# An antibody Fv against sulfurtransferase TusE

The surface we are covering on sulfurtransferase TusE brings together an N-terminal strand, the end of a helix and several loops, with hydrophobic side chains lying beside charged ones.

Here is the target: MATIELGGKVFEIDGDGFLTDPAVWNDEVATLFAKADGIEEMNDKHWAIVRIIRNNFEEKGNAPMIRMICQETGLKLREIYELFPLGPARGACRVAGLPKPDGCV

And here is the starting antibody: VH: EVQLVESGGGVVQPGGSLRLSCVASGFTFSSSAMNWVRQAPGKGLEWVAFVHIAIDFKYYAESVRGRFTISRDDSKNTVFLQMDSLRPEDTAIYYCAKGDDGKRPPIMLVDFDHWGQGTLVTVSS VL: QSALTQPASVSGSPGQSITISCTGTSSDLGRYDYVSWYRQHPGEAPKAIIFDVSKRASGISNRFSGSKFGNTASLTISGLQAEDEADYYCAAGGVFKEVLFGGGTKVTVL

The predicted pose of the binder on its target:
């Protein structure tokens, strides 16, 4: 468990960079974590993916399956990697403020 | 030509404080990751802290967390390391090191492509 | 000190090839995606040799090559020369992780 400073704000993260308290997440936090992943500005596709993930987490308590993300966005997995270079689990789920997924994404 | 010049080292008693400076030139400071790496006499290298200037991302080694603070003055291309509550084990040459300006995401920190000559900090009673 | 293990010393004769190993702890994260190597001559600051496991830093001879297999990174110096006598450090980093250095390897040219 570690603490980082990002954009002048302090966050508690696990050993893989995931927020330990999902309740601190909001759109500003998402933007800061996206910048740390090298995404300078999130576009409409970035946000669509993040909101699908976040809504699923808030409703069901886990990350959505990648198949659901692809179906709802119309994107192929390769396109998700182009948008989130660290992929759906370590990239998109982290930006969405989820705890570390157990490999389900 | 990239240049990194450290200053501010000296002799201090345990519990004391020092502020190190690293003046940078020859590259785009505002998009860089700047690091402090130290080397105790006769020992190996130890990473201390970094700041990514563009996104104000700071991270510290566990051994210095809560005692050291990295900061900068962007108008002077300068990075600082404020060292408080110094201990004898903090005795080292402190190097300023620049991260590569490539397309690497800010959280990938291992490329130290230019180094200063270091400034010596001695913590001794 | 460090979770990265390097041999304390390696020696070779001029013209020979030597290899310096850098072995990390096993982690579920597989987090030696970016390994770098640094050379330090006595009394001098470190200088970058290899980035990204195998990419030579600017101005570095093609006698230097890097590789990674499993949990071990390697630096190979072919055509060993007197100026290669120095200390060599591997470094590894991960997503939101501290940078770790190896303990260093002293290369002696006989």
């Amino acid at each position: 468990m570690a603490t980082i400073e990002l954009g002048g704000k302090v966050f508690e993260i696990d050993g893989d960079g995931f927020l330990t308290d999902p309740a601190v997440w909001n759109d500003e936090v998402a933007t800061l974590f996206a910048k740390a992943d090298g995404i300078e500005e999130m576009n409409d596709k970035h946000w669509a993916i993040v909101r699908i993930i976040r809504n699923n987490f808030e409703e069901k308590g886990n990350a959505p399956m990648i198949r659901m993300i692809c179906q709802e966005t119309g994107l192929k997995l390769r396109e998700i990697y182009e948008l989130f270079p660290l992929g759906p689990a370590r990239g998109a789920c982290r930006v969405a403020g989820l705890p570390k997924p157990d490999g389900c994404v | 030509e990239v240049q990194l010049v450290e200053s501010g080292g000296g002799v201090v008693q345990p519990g004391g404080s020092l502020r190190l400076s690293c003046v940078a030139s020859g590259f785009t400071f505002s998009s860089s990751a700047m690091n402090w790496v130290r080397q105790a006499p006769g020992k190996g290298l130890e990473w201390v802290a970094f700041v990514h200037i563009a996104i104000d991302f700071k991270y510290y080694a566990e051994s210095v967390r809560g005692r050291f603070t990295i900061s900068r003055d962007d108008s002077k291309n300068t990075v600082f390391l404020q060292m408080d509550s110094l201990r004898p084990e903090d005795t080292a040459i402190y190097y300023c090191a620049k991260g590569d300006d490539g397309k690497r995401p800010p959280i990938m920190l291992v490329d130290f492509d230019h180094w200063g000559q270091g400034t010596l900090v001695t913590v001794s009673s | 000190q460090s979770a990265l293990t390097q041999p304390a010393s390696v020696s070779g004769s001029p013209g020979q090839s030597i290899t310096i190993s850098c072995t990390g702890t096993s982690s579920d994260l597989g987090r030696y995606d970016y390994v770098s190597w640094y050379r330090q001559h006595p009394g001098e600051a470190p200088k970058a040799i290899i980035f990204d496991v195998s990419k030579r830093a600017s101005g570095i001879s093609n006698r230097f090559s890097g590789s990674k297999f499993g949990n071990t990174a390697s630096l190979t110096i072919s055509g060993l020369q007197a100026e290669d006598e120095a200390d060599y450090y591997c470094a590894a980093g991960g997503v939101f992780k501290e940078v770790l250095f190896g303990g260093g390897t002293k290369v002696t040219v006989l």

Every structure and outcome we will discuss comes from computation, and none from a laboratory measurement. Antibody residues carry H: or L: for the heavy or light chain and are numbered sequentially along each; target residues have no prefix.

## CDR-L3, CDR-H3 and their neighbours

We begin with H:D111Y/L:K97R. H:Asp111 has no steady target contact, while L:Lys97 hydrogen-bonds to the backbone of Gly15. Predicted binding is reduced. The variant has no reliable bound structure, so contacts cannot tell us which mutation is responsible.

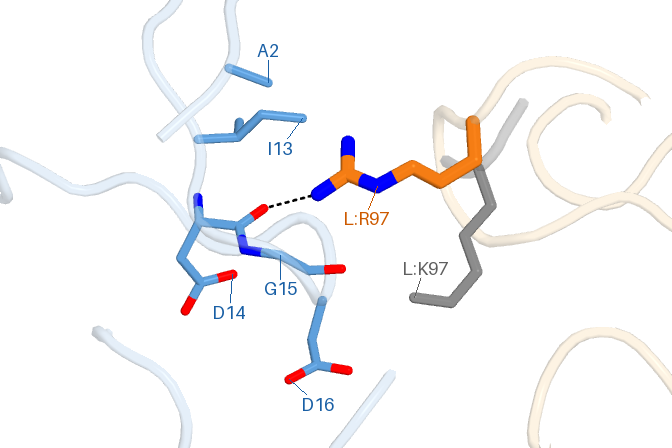
L:K97R near Gly15 and Asp16, with the old side chain gray, the new one orange and target residues blue. In every panel, a dashed line is a polar contact in that particular model; the description keeps to bonds found in a majority of the models.

Now take H:P105F/L:F96L. H:Pro105 rests against Asp37, and L:Phe96 sits in a pocket formed by Ile4, Ile13, Gly17, Phe33 and Arg94. The result is a large predicted loss, with no clear placement on the target. Leucine may fill that pocket less well than a broad ring, although losing the proline could also matter.

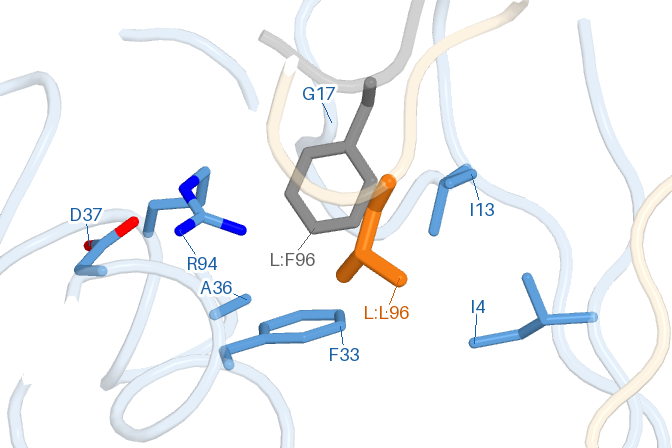
L:F96L among Ile4, Ile13, Phe33 and Arg94.

H:P105D/H:P106A replaces both CDR-H3 prolines, which touch Asp37 and Ala36 respectively. Computed binding goes down sharply, and the new contacts are uncertain. Proline restricts the backbone, so the loop may loosen; the new aspartate could also repel Asp37.

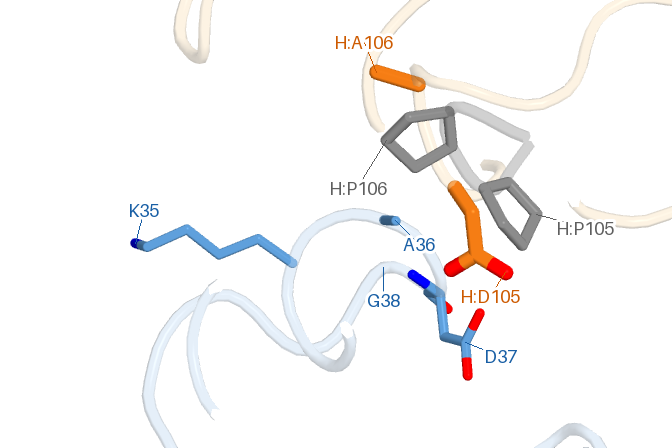
H:P105D/H:P106A beside Ala36 and Asp37.

In H:F57Y/L:F96H, we change the pocket residue together with H:Phe57, which lies on Ile4 and Leu6. This is a much poorer predicted binder, without a dependable pose. Both mutations bring polar atoms to largely hydrophobic surfaces, perhaps without finding them hydrogen-bond partners.

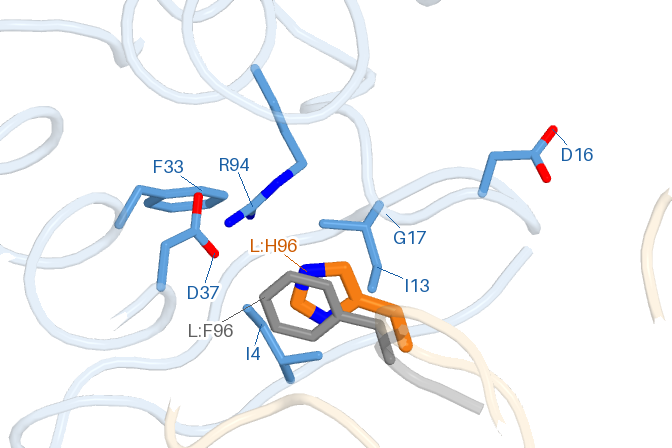
L:F96H with Ile4, Phe33, Asp37 and Arg94.

H:P106I/L:L29K alters the proline against Ala36 and a CDR-L1 leucine with no lasting target contact. The pair is predicted to destabilize the complex greatly, leaving its geometry unclear. Lost CDR-H3 rigidity is again plausible, but we cannot separate it from the added lysine.

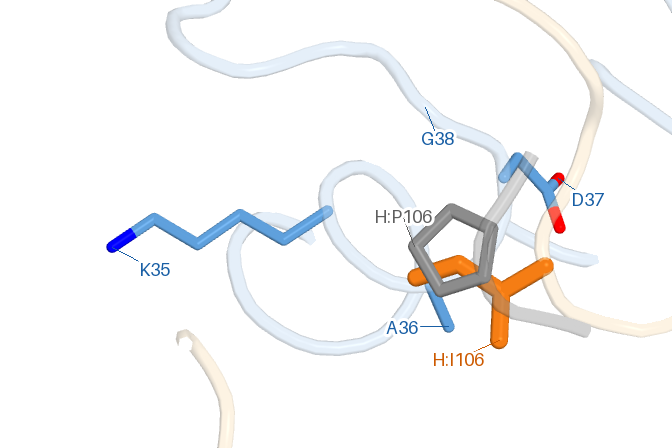
H:P106I near Lys35, Ala36 and Asp37.

With H:Y59H/H:P105H, histidines replace the tyrosine touching Ile4 and the proline touching Asp37. Computed binding goes down. No trustworthy arrangement emerges, so poorer coverage of Ile4 and a reshaped loop are only possibilities.

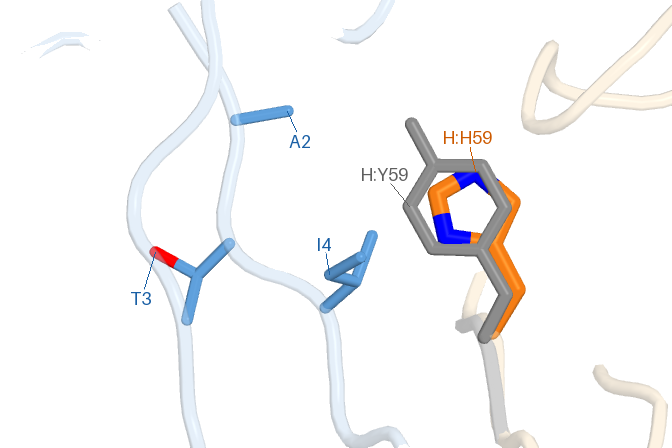
H:Y59H near Ala2, Thr3 and Ile4, with the variant laid onto the earlier design's pose.

What about H:Y59V/L:F96V? Both original rings contact Ile4, one from each chain. Predicted binding is greatly reduced, and the antibody cannot be placed with confidence. Two short valines probably cannot cover the surface that the rings do.

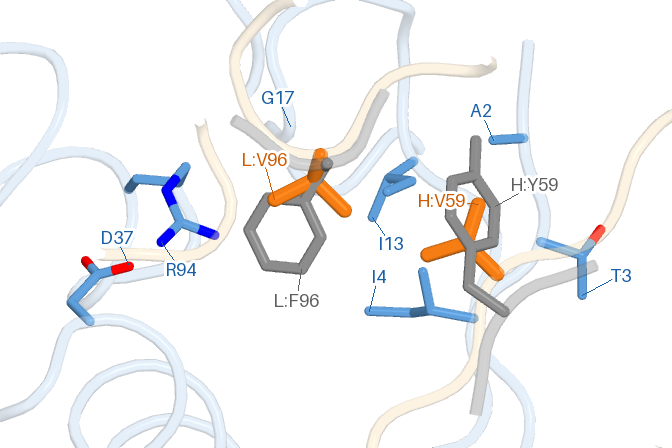
H:Y59V/L:F96V around Ile4, with Ile13 and Arg94.

Next comes H:I107K/L:R31Q. H:Ile107 makes a backbone hydrogen bond with Ala36 and touches Ala36, Asp37 and Leu86; L:Arg31 lies near the similarly charged Arg90. We see a large predicted loss and no well-defined complex. The cost of partly burying a lysine may outweigh any relief of repulsion.

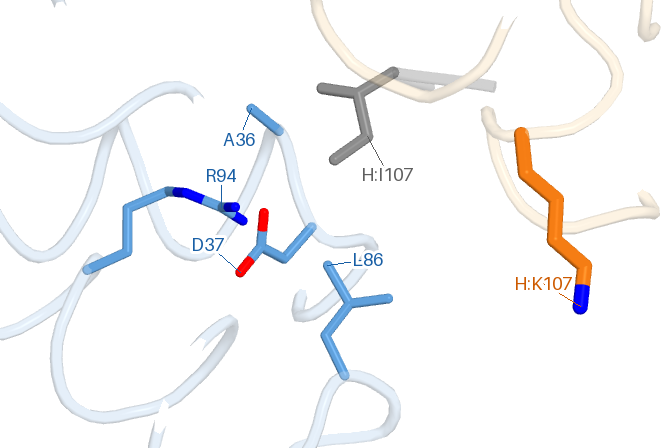
H:I107K near Ala36, Leu86 and Arg94, with the variant overlaid on the earlier design's pose.

H:Y59H/H:I107L revisits the tyrosine on Ile4 and the isoleucine on Ala36. Computed binding drops steeply, with the binding mode unresolved. Leucine branches differently from isoleucine and may fit awkwardly against the helix end, but the histidine also appears in an earlier predicted loss.

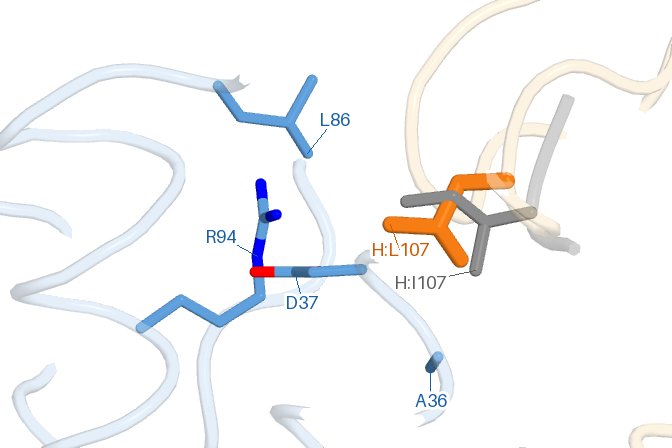
H:I107L beside Ala36, Asp37 and Leu86.

## CDR-H2 along the strand, and the nearby light chain

Consider H:D56E/H:F57W. H:Asp56 hydrogen-bonds to the backbones of Gly7 and Gly8, close to the like charge of Glu5, while H:Phe57 covers Ile4 and Leu6. The variant is a far poorer predicted binder. Its contacts are uncertain, but two larger side chains might disturb the close backbone pairing here.

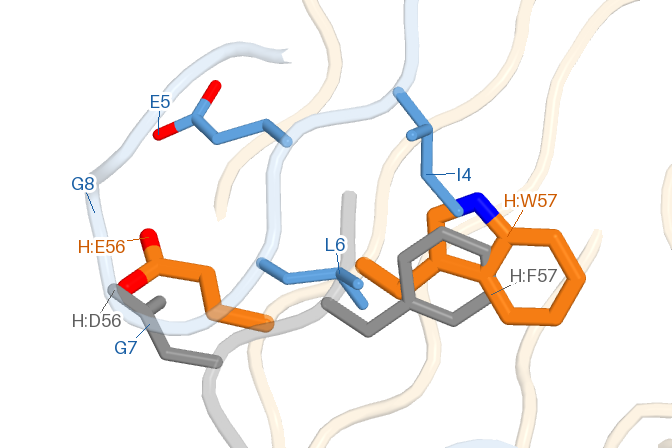
H:D56E/H:F57W along the target from Ile4 to Gly8.

H:D56L/L:L29H removes that same aspartate beside Glu5 and changes the CDR-L1 leucine, which has no regular target partner. Predicted binding is much reduced, and no convincing pose appears. The aspartate's hydrogen bond to Gly8, or its influence on loop shape, may be worth more than its charge costs.

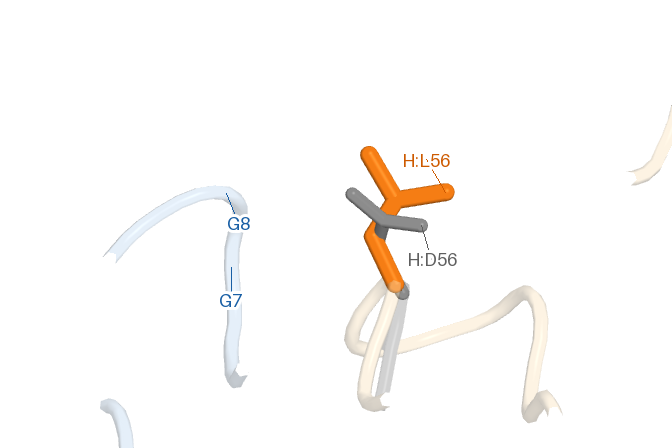
H:D56L beside Gly7 and Gly8, with the variant placed on the earlier design's pose.

Then we have H:I55Q/L:V95W. H:Ile55 nestles against Leu6, Lys35 and Ala36 and shares a backbone hydrogen bond with Gly7; L:Val95 only grazes Asp16, Leu86 and Arg94. The predicted loss is large, and the placement doubtful. Glutamine may weaken a hydrophobic bridge between strand and helix, or tryptophan may crowd its neighbours.

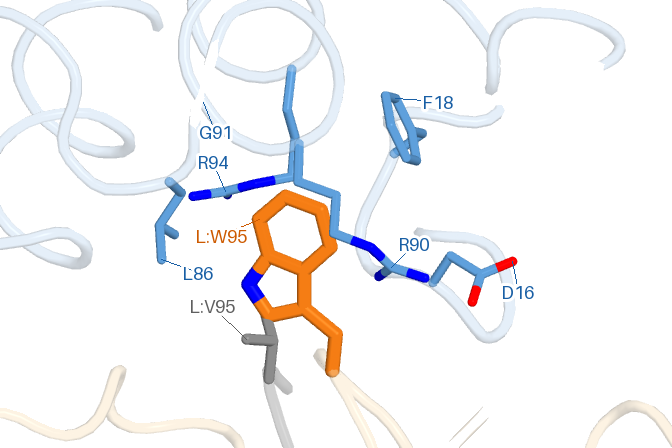
L:V95W near Asp16, Leu86 and Arg94.

H:Y59W/L:F96L enlarges one residue touching Ile4 and shrinks the other, the pocket phenylalanine. This is predicted to destabilize the complex strongly, with no reliable contacts to inspect. Extra bulk on the strand apparently cannot make up for a smaller pocket residue, and may itself interfere.

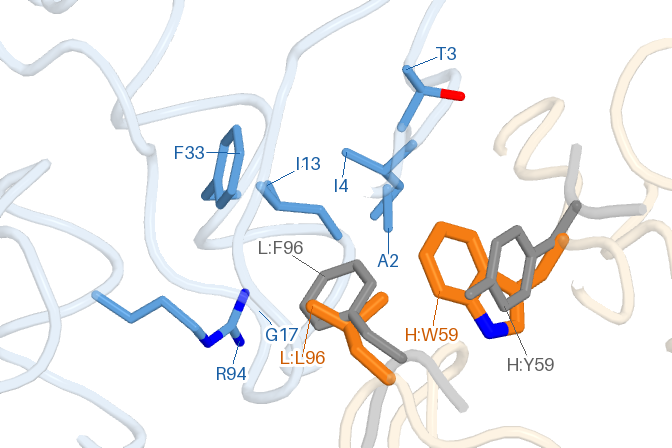
H:Y59W/L:F96L with Ile4, Ile13 and Phe33.

## The pocket and its charged surroundings

H:K103R/L:R31K exchanges one basic residue for another at both sites. H:Lys103 has no persistent target contact, and L:Arg31 neighbours Arg90. Computed binding goes down, so the starting antibody remains the best design so far. Charge is preserved, and without a secure pose the contacts offer no explanation.

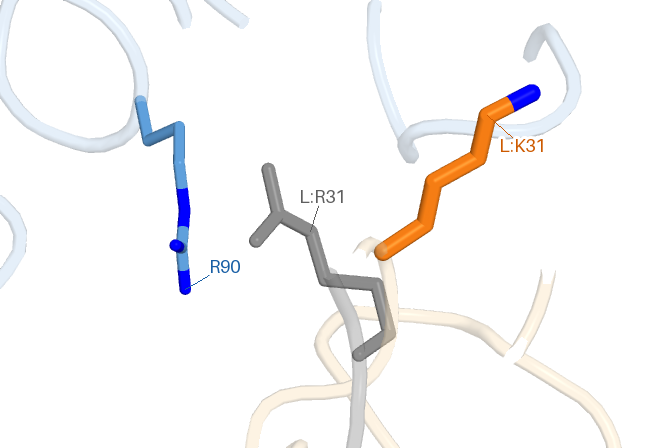
L:R31K beside Arg90.

L:L29E/L:F96Y puts an acid in place of the leucine that makes no steady contact, and adds a hydroxyl to the ring among Ile4, Phe33 and Arg94. Predicted binding is improved, and we carry both mutations forward.

L:Tyr96 keeps most of the pocket contacts, loses Ile13, adds Ala36 and forms a hydrogen bond to Asp37. Tyrosine seems to suit this mixed site because its ring preserves the packing while its hydroxyl reaches a carboxylate. L:Glu29 just brushes Arg90 and could add some electrostatic attraction. The tyrosine offers the clearer structural explanation, but neither mutation is tested alone.

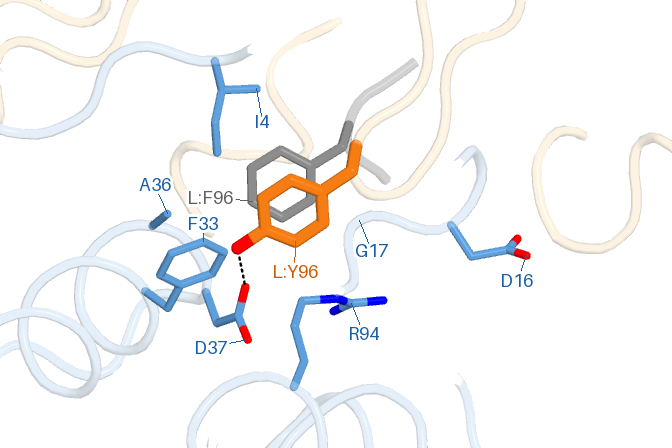
L:F96Y among Ile4, Phe33, Ala36, Asp37 and Arg94.

## The strand, the helix end and the Asp16 loop

On that background we try H:D56V/H:F57W. The aspartate still pairs its backbone with Gly7 near Glu5, and the phenylalanine still lies over Ile4 and Leu6. Computed binding falls far below that of the best design so far, and the bound geometry is uncertain. Tryptophan may be too bulky, or valine may distort the loop; we keep neither.

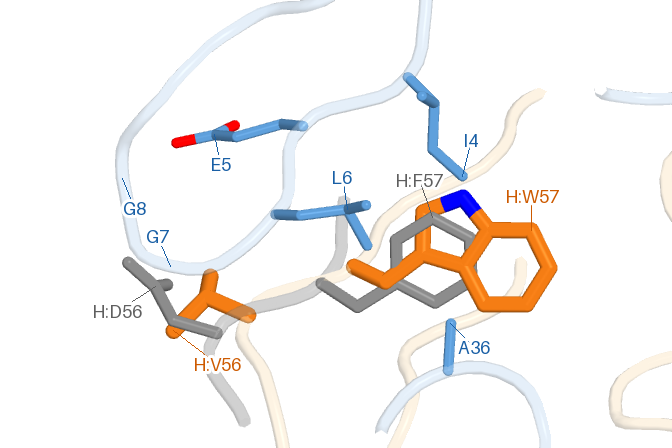
H:D56V/H:F57W near Ile4, Glu5, Leu6 and Gly7.

Now consider H:I107A/L:K97R. In the best design so far, H:Ile107 touches Ala36 and hydrogen-bonds to its backbone, while L:Lys97 forms a salt bridge with Asp16. This variant is a better predicted binder, and both mutations stay.

H:Ala107 retains both interactions with Ala36, L:Arg97 retains the salt bridge, and H:Tyr59 gains a contact with Ala2. A backbone hydrogen bond needs no large side chain, so alanine may let the antibody settle more comfortably; arginine's guanidinium may also suit Asp16. Recall that L:K97R accompanies a predicted loss when paired with H:D111Y. Its partner mutation or the background could explain the difference, so we cannot assign the credit here.

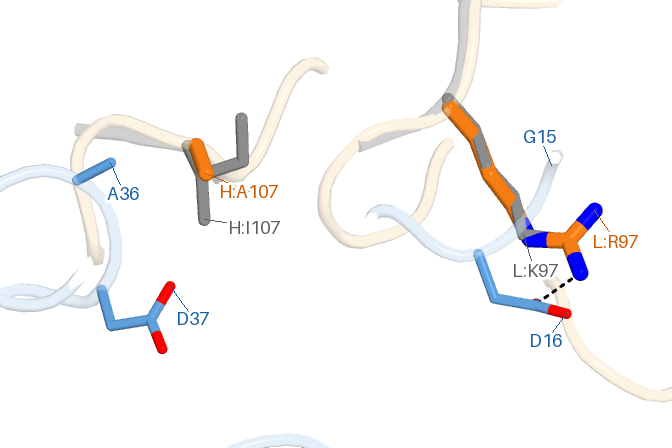
H:I107A/L:K97R with Gly15, Asp16, Ala36 and Asp37.

## The whole interface

The best design overall carries H:I107A/L:L29E/L:F96Y/L:K97R. It is a far better predicted binder than the start, although confidence in its modelled interface is only moderate.

Here is its sequence: VH: EVQLVESGGGVVQPGGSLRLSCVASGFTFSSSAMNWVRQAPGKGLEWVAFVHIAIDFKYYAESVRGRFTISRDDSKNTVFLQMDSLRPEDTAIYYCAKGDDGKRPPAMLVDFDHWGQGTLVTVSS VL: QSALTQPASVSGSPGQSITISCTGTSSDEGRYDYVSWYRQHPGEAPKAIIFDVSKRASGISNRFSGSKFGNTASLTISGLQAEDEADYYCAAGGVYREVLFGGGTKVTVL

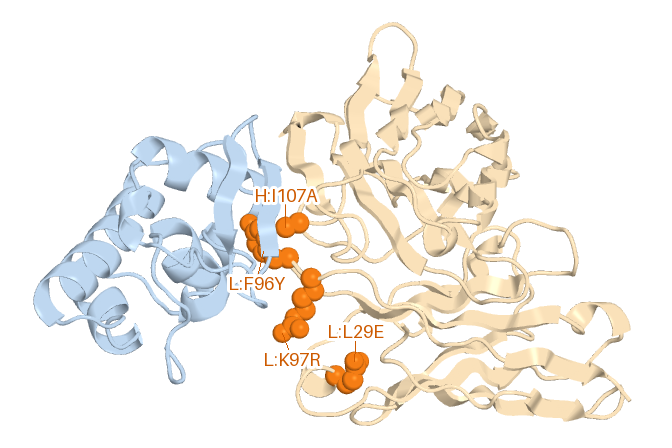
The final complex, with the target pale blue, the binder pale orange and side chains that differ from the start as orange spheres.

So what does TusE want from a binder? The predictions favor tyrosine at L:96, filling the pocket around Ile4, Ile13 and Phe33 while hydrogen-bonding to Asp37. Beside it, they favor a positive residue at L:97 for Asp16 and compact L:Val95 against Leu86, and they accommodate an acid at L:29.

Along the strand, they favor CDR-H2 as it starts: hydrophobic packing from H:Ile55, H:Phe57 and H:Tyr59, backbone pairing from H:Asp56 and H:Lys58, and that lysine's salt bridge to Glu5. At the helix end, they favor H:Pro105 and H:Pro106 followed by a small residue whose backbone bonds to Ala36.

They disfavor leucine, valine or histidine in the pocket, lysine or leucine at H:107, and replacement of the prolines or the tested CDR-H2 residues. Because every mutation comes with a partner, each of these preferences remains an inference.